An exposed aspartate sits on a helix of this NUDIX hydrolase from Actinomycetota, in the middle of the surface that a 68-residue minibinder is designed to cover. On one side of it lies an acidic loop, and on the other a patch of strands where alanines neighbor charged side chains. All structures and binding effects described here are predicted by computation, not measured.

Target sequence: MFKVVRSEVTYEGHLGRIRVDTVAFGDGEHQREIAEHLDAVGIVAIDDDDRVVLVRQYRHAVSGQLLEIPAGLCDVHGEEPADTAHRELAEEVGLAADSLVELMTFHNSAGWTDESTTLYLATGLRRVDRPDGFTAEAEEAGMTVERVPFADAVAAAIAGRVPDAKTLVGLLLAAARRAGPQD

Starting binder sequence: MKKKSANVLFYEYYTPFIFAYKKGDENAYEKLKERVKNSPDLTPEEKEENLERYEKMYERLEKYRKKQ

Structure prediction before any mutation:
Amino acid sequence: MFKVVRSEVTYEGHLGRIRVDTVAFGDGEHQREIAEHLDAVGIVAIDDDDRVVLVRQYRHAVSGQLLEIPAGLCDVHGEEPADTAHRELAEEVGLAADSLVELMTFHNSAGWTDESTTLYLATGLRRVDRPDGFTAEAEEAGMTVERVPFADAVAAAIAGRVPDAKTLVGLLLAAARRAGPQD
Amino acid sequence: MKKKSANVLFYEYYTPFIFAYKKGDENAYEKLKERVKNSPDLTPEEKEENLERYEKMYERLEKYRKKQ
Repeated sequence: MFKVVRSEVTYEGHLGRIRVDTVAFGDGEHQREIAEHLDAVGIVAIDDDDRVVLVRQYRHAVSGQLLEIPAGLCDVHGEEPADTAHRELAEEVGLAADSLVELMTFHNSAGWTDESTTLYLATGLRRVDRPDGFTAEAEEAGMTVERVPFADAVAAAIAGRVPDAKTLVGLLLAAARRAGPQD
Repeated sequence: MKKKSANVLFYEYYTPFIFAYKKGDENAYEKLKERVKNSPDLTPEEKEENLERYEKMYERLEKYRKKQ
């Protein structure tokens, strides 16, 4: 039905590759440009005062600051995504969680990249020391941490004021599961 | 001041280990085990449980590192 008949890497970078696949389907062959990318995790971390932990971070791809849930790349082979999520929470915002529950995995933009993001709900937050040798660099050096009442964050998401996809999905899904039956 | 759970401490110790491991520190895992064994915040039972969890994680990390 769909068959890759040729595949060529046209760019290789630090975090991924650009691949052009020639795919046979229908009456011919068609080229598709694919951005291969590390998968990511994102963490909806809610504290004992019912506030969600958000970070304000510069994102060069959109040339601006975005308010986002803590997130990071699955950059260690053999590390499970849940362990990546715990690690990123500690590295980026200095927190650990008693409980981490998987919410979902979604495709970031299937039209051009194979990146997926796994979202977690983290509760029972405790402050922890940052890892020895950790240094905030680049975009993380300018990153700030905010605690926002969860209801206010959800209202902002509903109002269309949360333009970061993983943050939007995470906030709305966490809110919906708080109100609904467990699966 | 609230007591950190064994699971919180698990990831508090894990995070510096994985940071060193990513940089190729061949002693990272031994340092992790020593830190846990000497932890004043874990009971002996919690130490044993966490060390078993770390060993399973480390075996998996090493399996994927050696896949070349």

The aspartate is target D83, which forms a hydrogen bond with binder Y11. The binder's first helix runs across the site, its N-terminal loop meets the strands near target D98 and R126, and its third helix lies along the acidic loop, D75 to E80. Each trial mutates the template, meaning the best design so far.

## Trial 1: S5N+N7Y+R60M

With S5N+N7Y+R60M, predicted binding is much weaker, and the starting design remains the template. Binder S5, in the N-terminal loop, hydrogen-bonds to target D98, while N7 in helix 1 bonds to that residue's backbone. In helix 3, R60 engages the backbone of target G78 and the charge of E80. Methionine can make neither interaction, but the variant cannot be placed reliably, so the cause is uncertain.

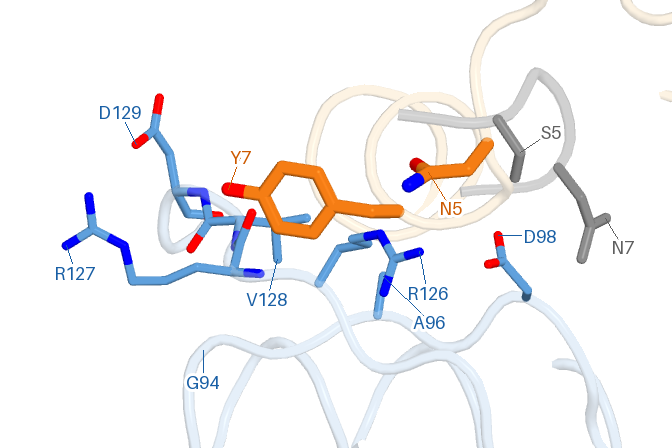
N7Y and S5N overlaid on the template pose near target D98 and R126, with old side chains gray, new ones orange and target residues blue. These views use one predicted model apiece and draw its polar contacts as dashes; the text goes by what most predictions agree on, which may be fewer bonds.

## Trial 2: V8W+P16S+K22R

The calculation strongly disfavors V8W+P16S+K22R, and the set is dropped. All three positions lie in helix 1: V8 rests among target A96, D98 and R126, P16 touches P131, and K22 pairs with D75. No dependable complex emerges. Tryptophan may be too large for the valine's niche, although its effect is not isolated.

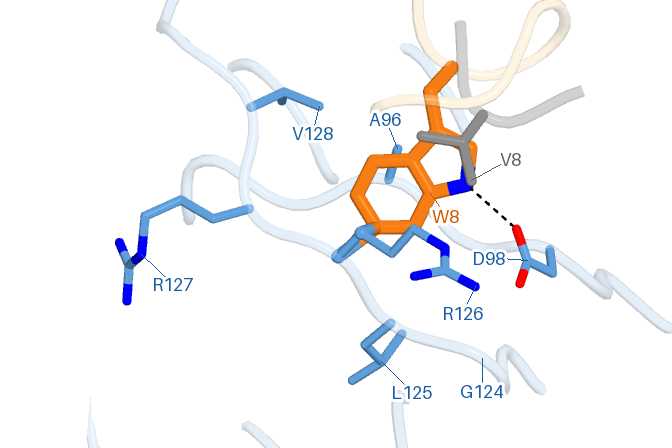
V8W beside target A96, D98 and R126.

## Trial 3: K2P+M57K

K2P+M57K is expected to enhance affinity, and both mutations enter the template. Binder K2 holds a positive charge near target R126; proline removes it and makes no persistent contact here. In helix 3, M57 merely leans against target D83, whereas lysine keeps that contact and adds salt bridges to D83 and E80. Binder R60 gives up its own bridge to E80, and V8 loses touch with target A96. Relieved repulsion and better charge pairing could each contribute.

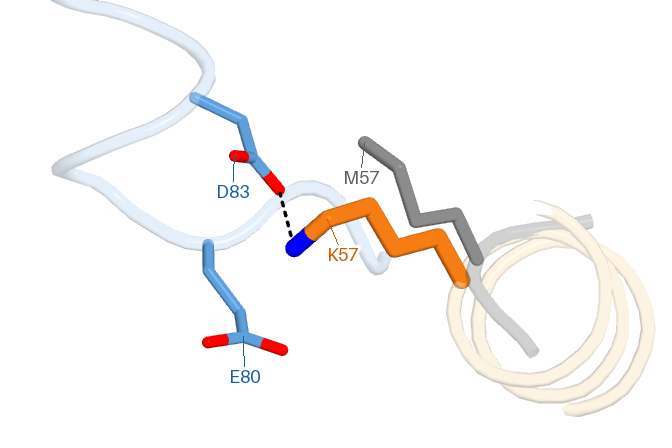
M57K with target E80 and D83.

## Trial 4: N7Q+V8I+R60K

N7Q+V8I+R60K ranks far worse and is not kept. In the template, N7 and R60 hydrogen-bond to the target backbone at D98 and G78, respectively, and V8 lies against D98 and R126. Each replacement preserves chemical class while altering reach or shape. The variant has no trustworthy binding geometry, so contacts cannot explain why such mild changes cost so much.

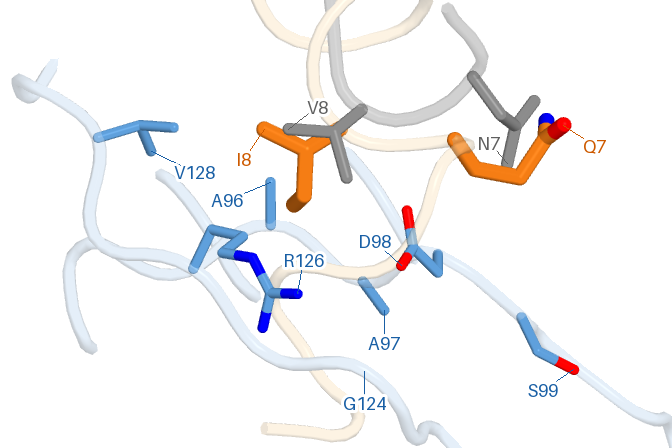
V8I and N7Q overlaid on the template pose near target A96, D98 and R126.

## Trial 5: V8A+K57H

The V8A+K57H variant is much less likely to bind, by the model, so the template stands. Alanine offers less nonpolar surface to target D98 and R126. Histidine, shorter than lysine and mostly neutral, is a poor substitute in salt bridges to target E80 and D83. Both explanations rest on chemistry alone, since the variant's placement is uncertain.

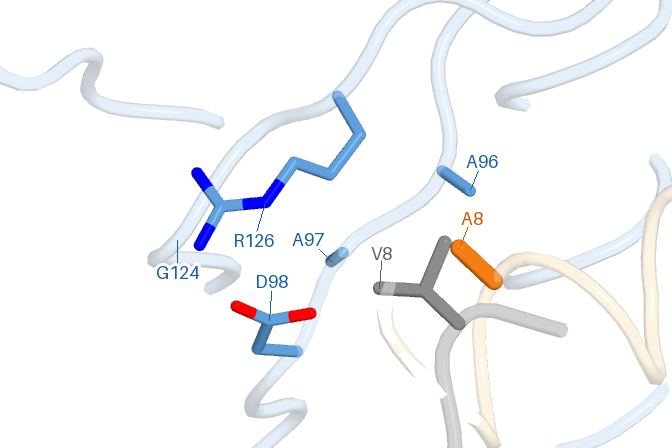
V8A facing target A96, D98 and R126.

## Trial 6: P16A+F19A+E48Q

Predicted binding is much stronger with P16A+F19A+E48Q, which becomes the template. In helix 1, F19 spreads over target P131 to F134, while alanine reaches only P131. Position 16 grazes P131 before and after, and position 48 in helix 3 has no lasting target contact.

Elsewhere, binder V8 regains target A96, and E12 gains a hydrogen bond to the backbone of target D129. Removing a bulky ring may let the helix settle, and replacing proline should make the helix more regular, though no single mutation can be credited. A side chain that touches more of the target is not necessarily a better one.

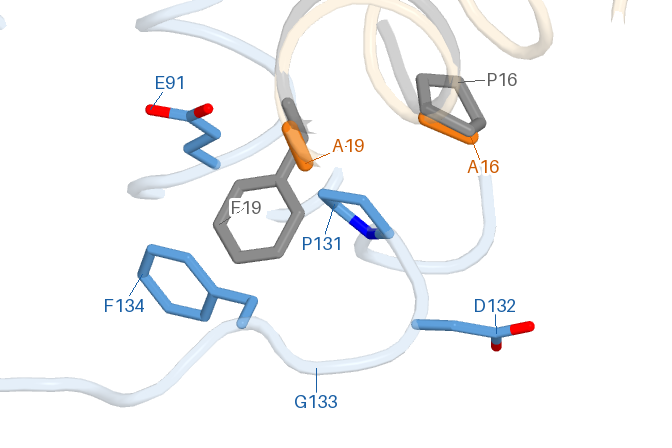
F19A and P16A alongside target E91 and P131 to F134.

## Trial 7: P2Q+Y11K+I18L

P2Q+Y11K+I18L is expected to reduce affinity sharply and is discarded. In the current template, P2 touches target R126, I18 lies against R87, and Y11 both hydrogen-bonds to D83 and contacts H86. Lysine could complement the aspartate's charge but lacks tyrosine's broad, rigid face. That loss is a plausible cause, unconfirmed because the model finds no convincing arrangement.

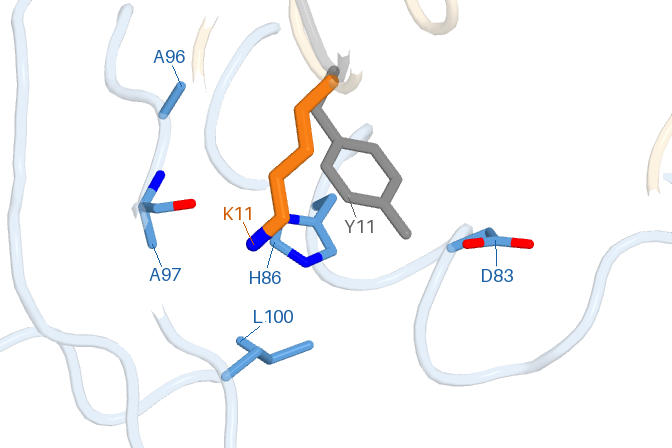
Y11K overlaid on the template pose near target D83, H86 and A96.

## Trial 8: Q48E+K57M+L61I

Q48E+K57M+L61I, all in helix 3, ranks worse, leaving the template unchanged. Methionine still touches target D83 but forfeits the salt bridge. Isoleucine at 61 keeps target G78 and trades E79 for V76, while position 48 stays out of the interface. Binder R60 recovers its bridge to E80, but N7 loses its bond to the D98 backbone, and Y14 and K22 slip off target D83 and V76. The result fits a preference for positive charge at 57 without proving it.

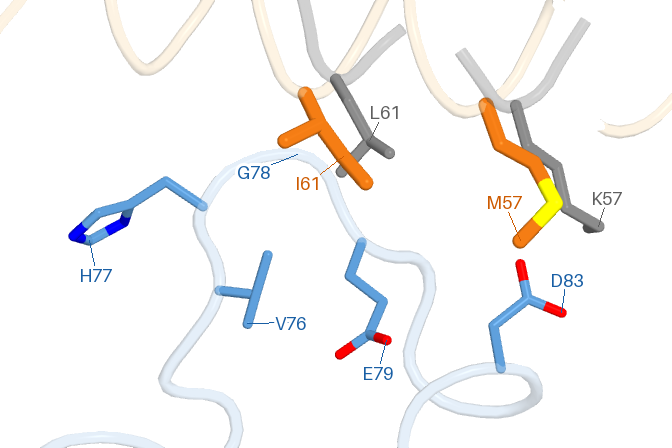
L61I and K57M with target V76, G78, E79 and D83.

## Trial 9: S5D+N7F+R60M

S5D+N7F+R60M is heavily disfavored by the calculation and goes no further. Aspartate at binder position 5 would face the like charge of target D98. Phenylalanine and methionine cannot replace the hydrogen bonds from N7 and R60 to the target backbone. Losing polar anchors at both ends of the site may explain why no reliable complex is found.

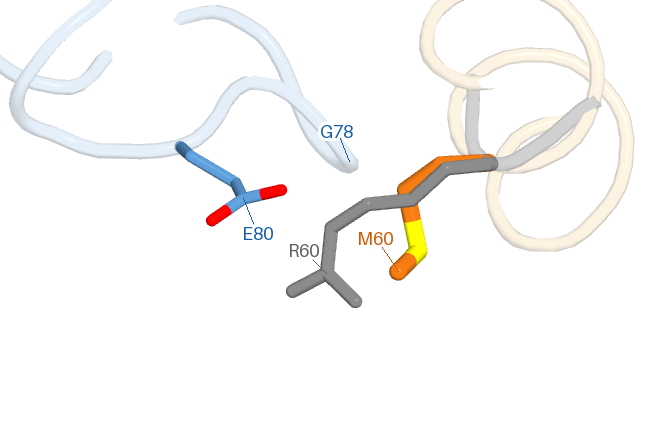
R60M overlaid on the template pose beside target G78 and E80.

## Trial 10: S5N+Y11R

For S5N+Y11R, predicted binding is weaker, and neither mutation is retained. Arginine at 11 forms a salt bridge with target D83 and a hydrogen bond with H86, and binder K4 gains a bridge to target D129. However, N5 lacks serine's bond to target D98, N7 shifts its backbone partner from D98 to A97, and V8 leaves A96 and D98. The new polar contacts apparently do not repay the disturbed fit along the strand.

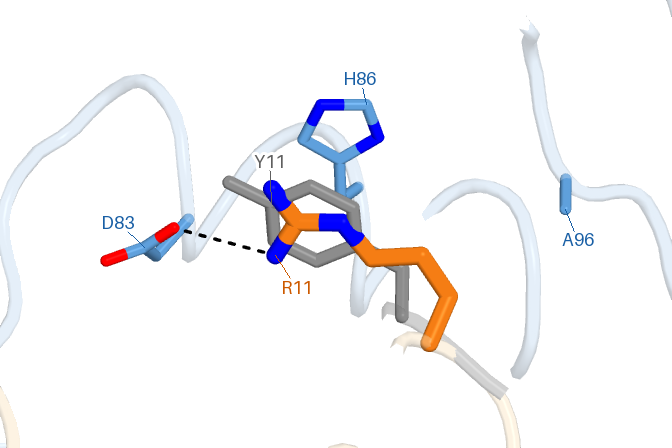
Y11R among target D83, H86 and A96.

## Trial 11: K23L+K57R

K23L+K57R ranks about the same, so the template keeps both lysines. Arginine at 57 reproduces the contact and salt bridge with target D83, and binder R60 picks up target E80. In helix 1, K23 only brushes target G133, and leucine makes no stable contact. Either basic side chain seems to serve at 57.

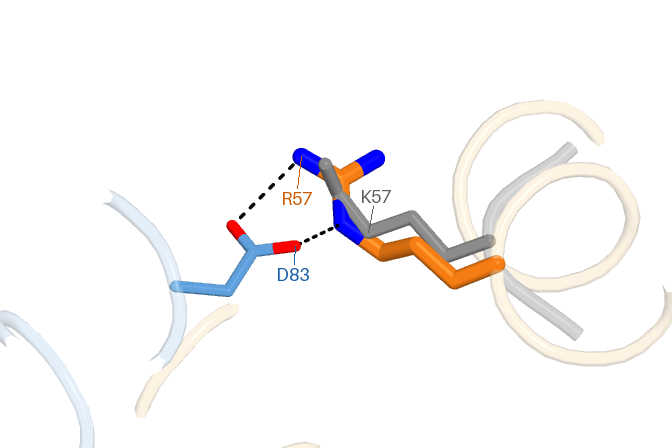
K57R next to target D83.

## Trial 12: Y14R+R60K

Y14R+R60K makes the design far less likely to bind, by the model, and is set aside. Y14 in helix 1 hydrogen-bonds to target E79 and lies against E79 and D83; arginine touches the same residues and substitutes a salt bridge. Lysine at 60 exchanges the bond to the target G78 backbone for a bridge to E80. The contacts do not readily explain so large a decline, but added charge pairs evidently guarantee nothing, even on an acidic loop.

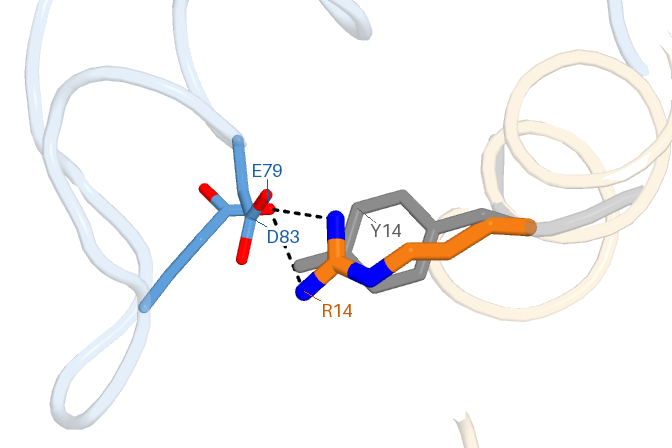
Y14R with target E79 and D83.

## Trial 13: V8M+Q68S

V8M+Q68S is expected to reduce affinity greatly, and the template holds. Methionine adds target A97 to valine's contacts, yet binder N7 and E12 lose their bonds to the target backbone, and A19 parts from P131. At the binder's C-terminus, serine drops the hydrogen bond that Q68 makes to target H77. The longer side chain at 8 may displace helix 1, but the terminal change could also matter.

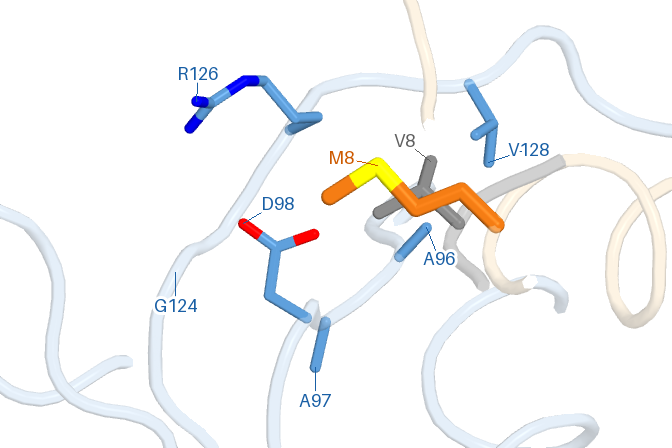
V8M against target A96, A97, D98 and R126.

## Trial 14: N7Q+V8I+R60K

On the present template, N7Q+V8I+R60K is favored by the calculation, and all three mutations are carried forward. Isoleucine keeps valine's contacts and extends to target A97. Q7 rests against target D98 without asparagine's backbone bond, and K60 bridges to target E80 in place of bonding to G78.

The same set ranks far worse in trial 4, where the template lacks only P16A+F19A+E48Q. Those mutations may seat helix 1 in a way that accommodates isoleucine. The presence of R60K here also suggests that Y14R is the main liability in trial 12.

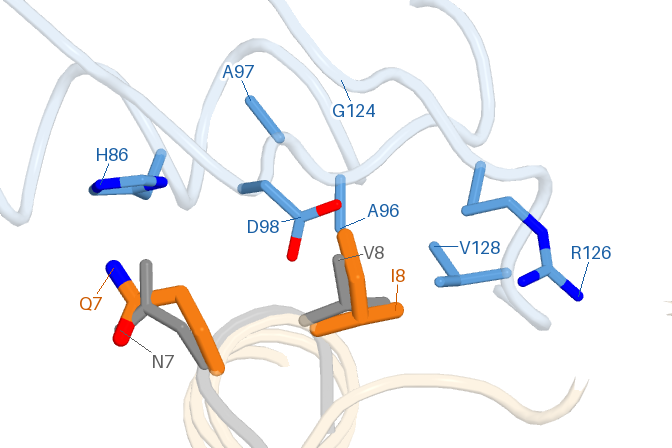
V8I and N7Q near target A96, A97, D98 and R126.

## Trial 15: I8R+Y14R+L61H

With I8R+Y14R+L61H, predicted binding is far weaker, and the variant is rejected. Arginine at 8 would bring a long, charged chain to the alanine patch beside target R126, itself positive. The binder also loses the tyrosine that bonds to target E79 and the leucine that covers G78 and E79. With no credible bound structure, these possible costs cannot be separated.

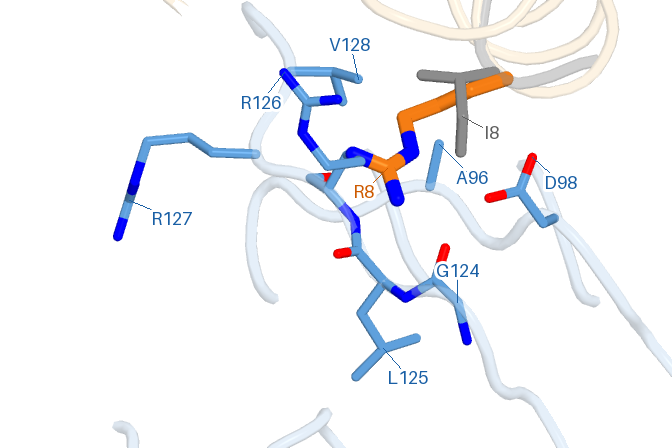
I8R overlaid on the template pose near target A96, D98 and R126.

## Trial 16: A20L+K37R+E52A

A20L+K37R+E52A leaves predicted binding essentially unchanged and is not adopted. The positions lie in binder helices 1, 2 and 3, respectively. None holds a contact with the target before or after, which probably accounts for the tolerance.

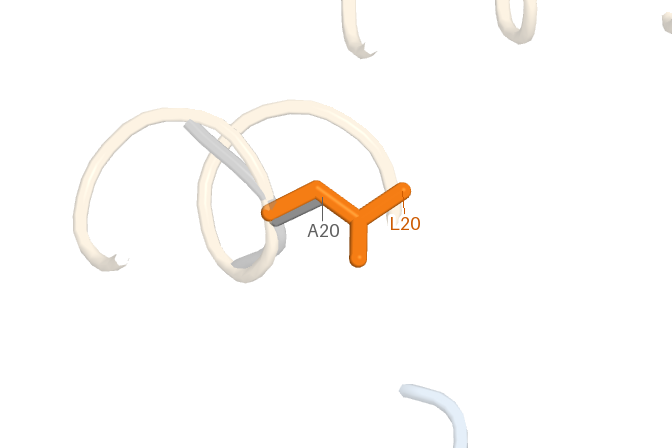
A20L, with no target residue near enough to be drawn.

## Trial 17: S5H+L61F+Y64F

S5H+L61F+Y64F ranks much worse, and the template is retained. In helix 3, the phenylalanines preserve the earlier contacts, F61 with target G78 and E79, and F64 with H77 and G78. Binder I18 even gains target V76. Histidine at 5, however, loses the hydrogen bond to target D98 and finds no replacement. That is the clearest visible loss, although the ring substitutions may carry costs of their own.

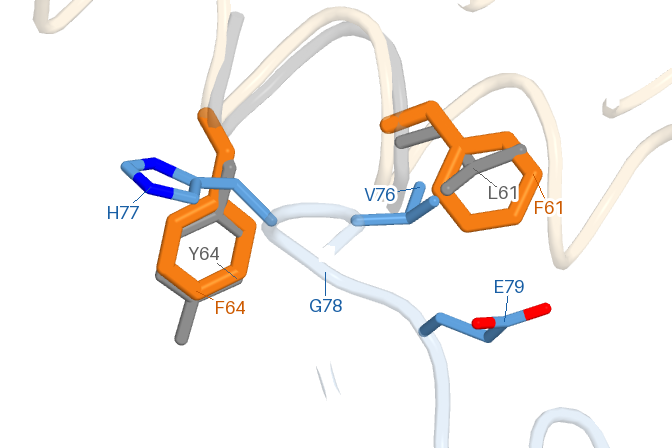
L61F and Y64F along target V76 to E79.

## What the target asks of a binder

The best design overall comes from trial 14. It carries K2P+N7Q+V8I+P16A+F19A+E48Q+M57K+R60K, ranks far better than the start, and has a confidently predicted interface.

Final binder sequence: MPKKSAQILFYEYYTAFIAAYKKGDENAYEKLKERVKNSPDLTPEEKQENLERYEKKYEKLEKYRKKQ

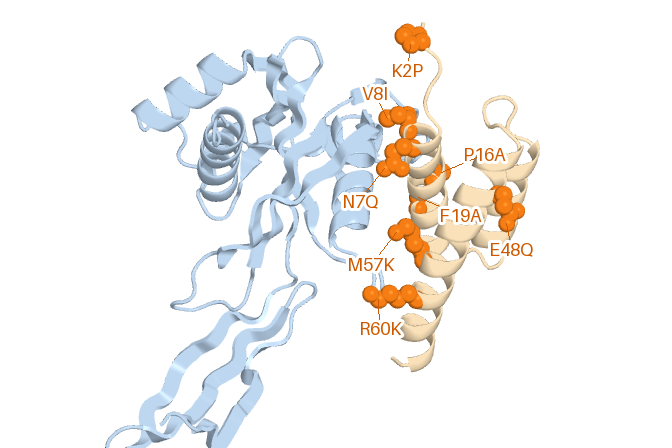
The final complex, with the target pale blue, the binder pale orange and side chains that differ from the start as orange spheres.

At the center of the site, the predictions favor tyrosines at binder positions 11 and 14, which combine ring contact with hydrogen bonds to target D83 and E79. Toward the strands, they favor serine at 5 to bond with target D98 and a compact, branched hydrophobe at 8. Isoleucine there, together with Q7 and K60, is preferred only after the set that puts alanines at 16 and 19.

In helix 3, the predictions favor lysine or arginine at 57 opposite target D83, and a basic residue at 60 near G78 and E80. Binder L61 and Y64 cover the acidic loop, while T15, I18 and K22 in helix 1 complete the surface against target A90, R87 and D75.

The calculations weigh against designs that replace S5, exchange either central tyrosine for a basic residue, remove the charge at 57 or 60, or put a tiny, long or bulky side chain at 8. Because every trial combines mutations, these preferences are inferences, and each may depend on the rest of the binder.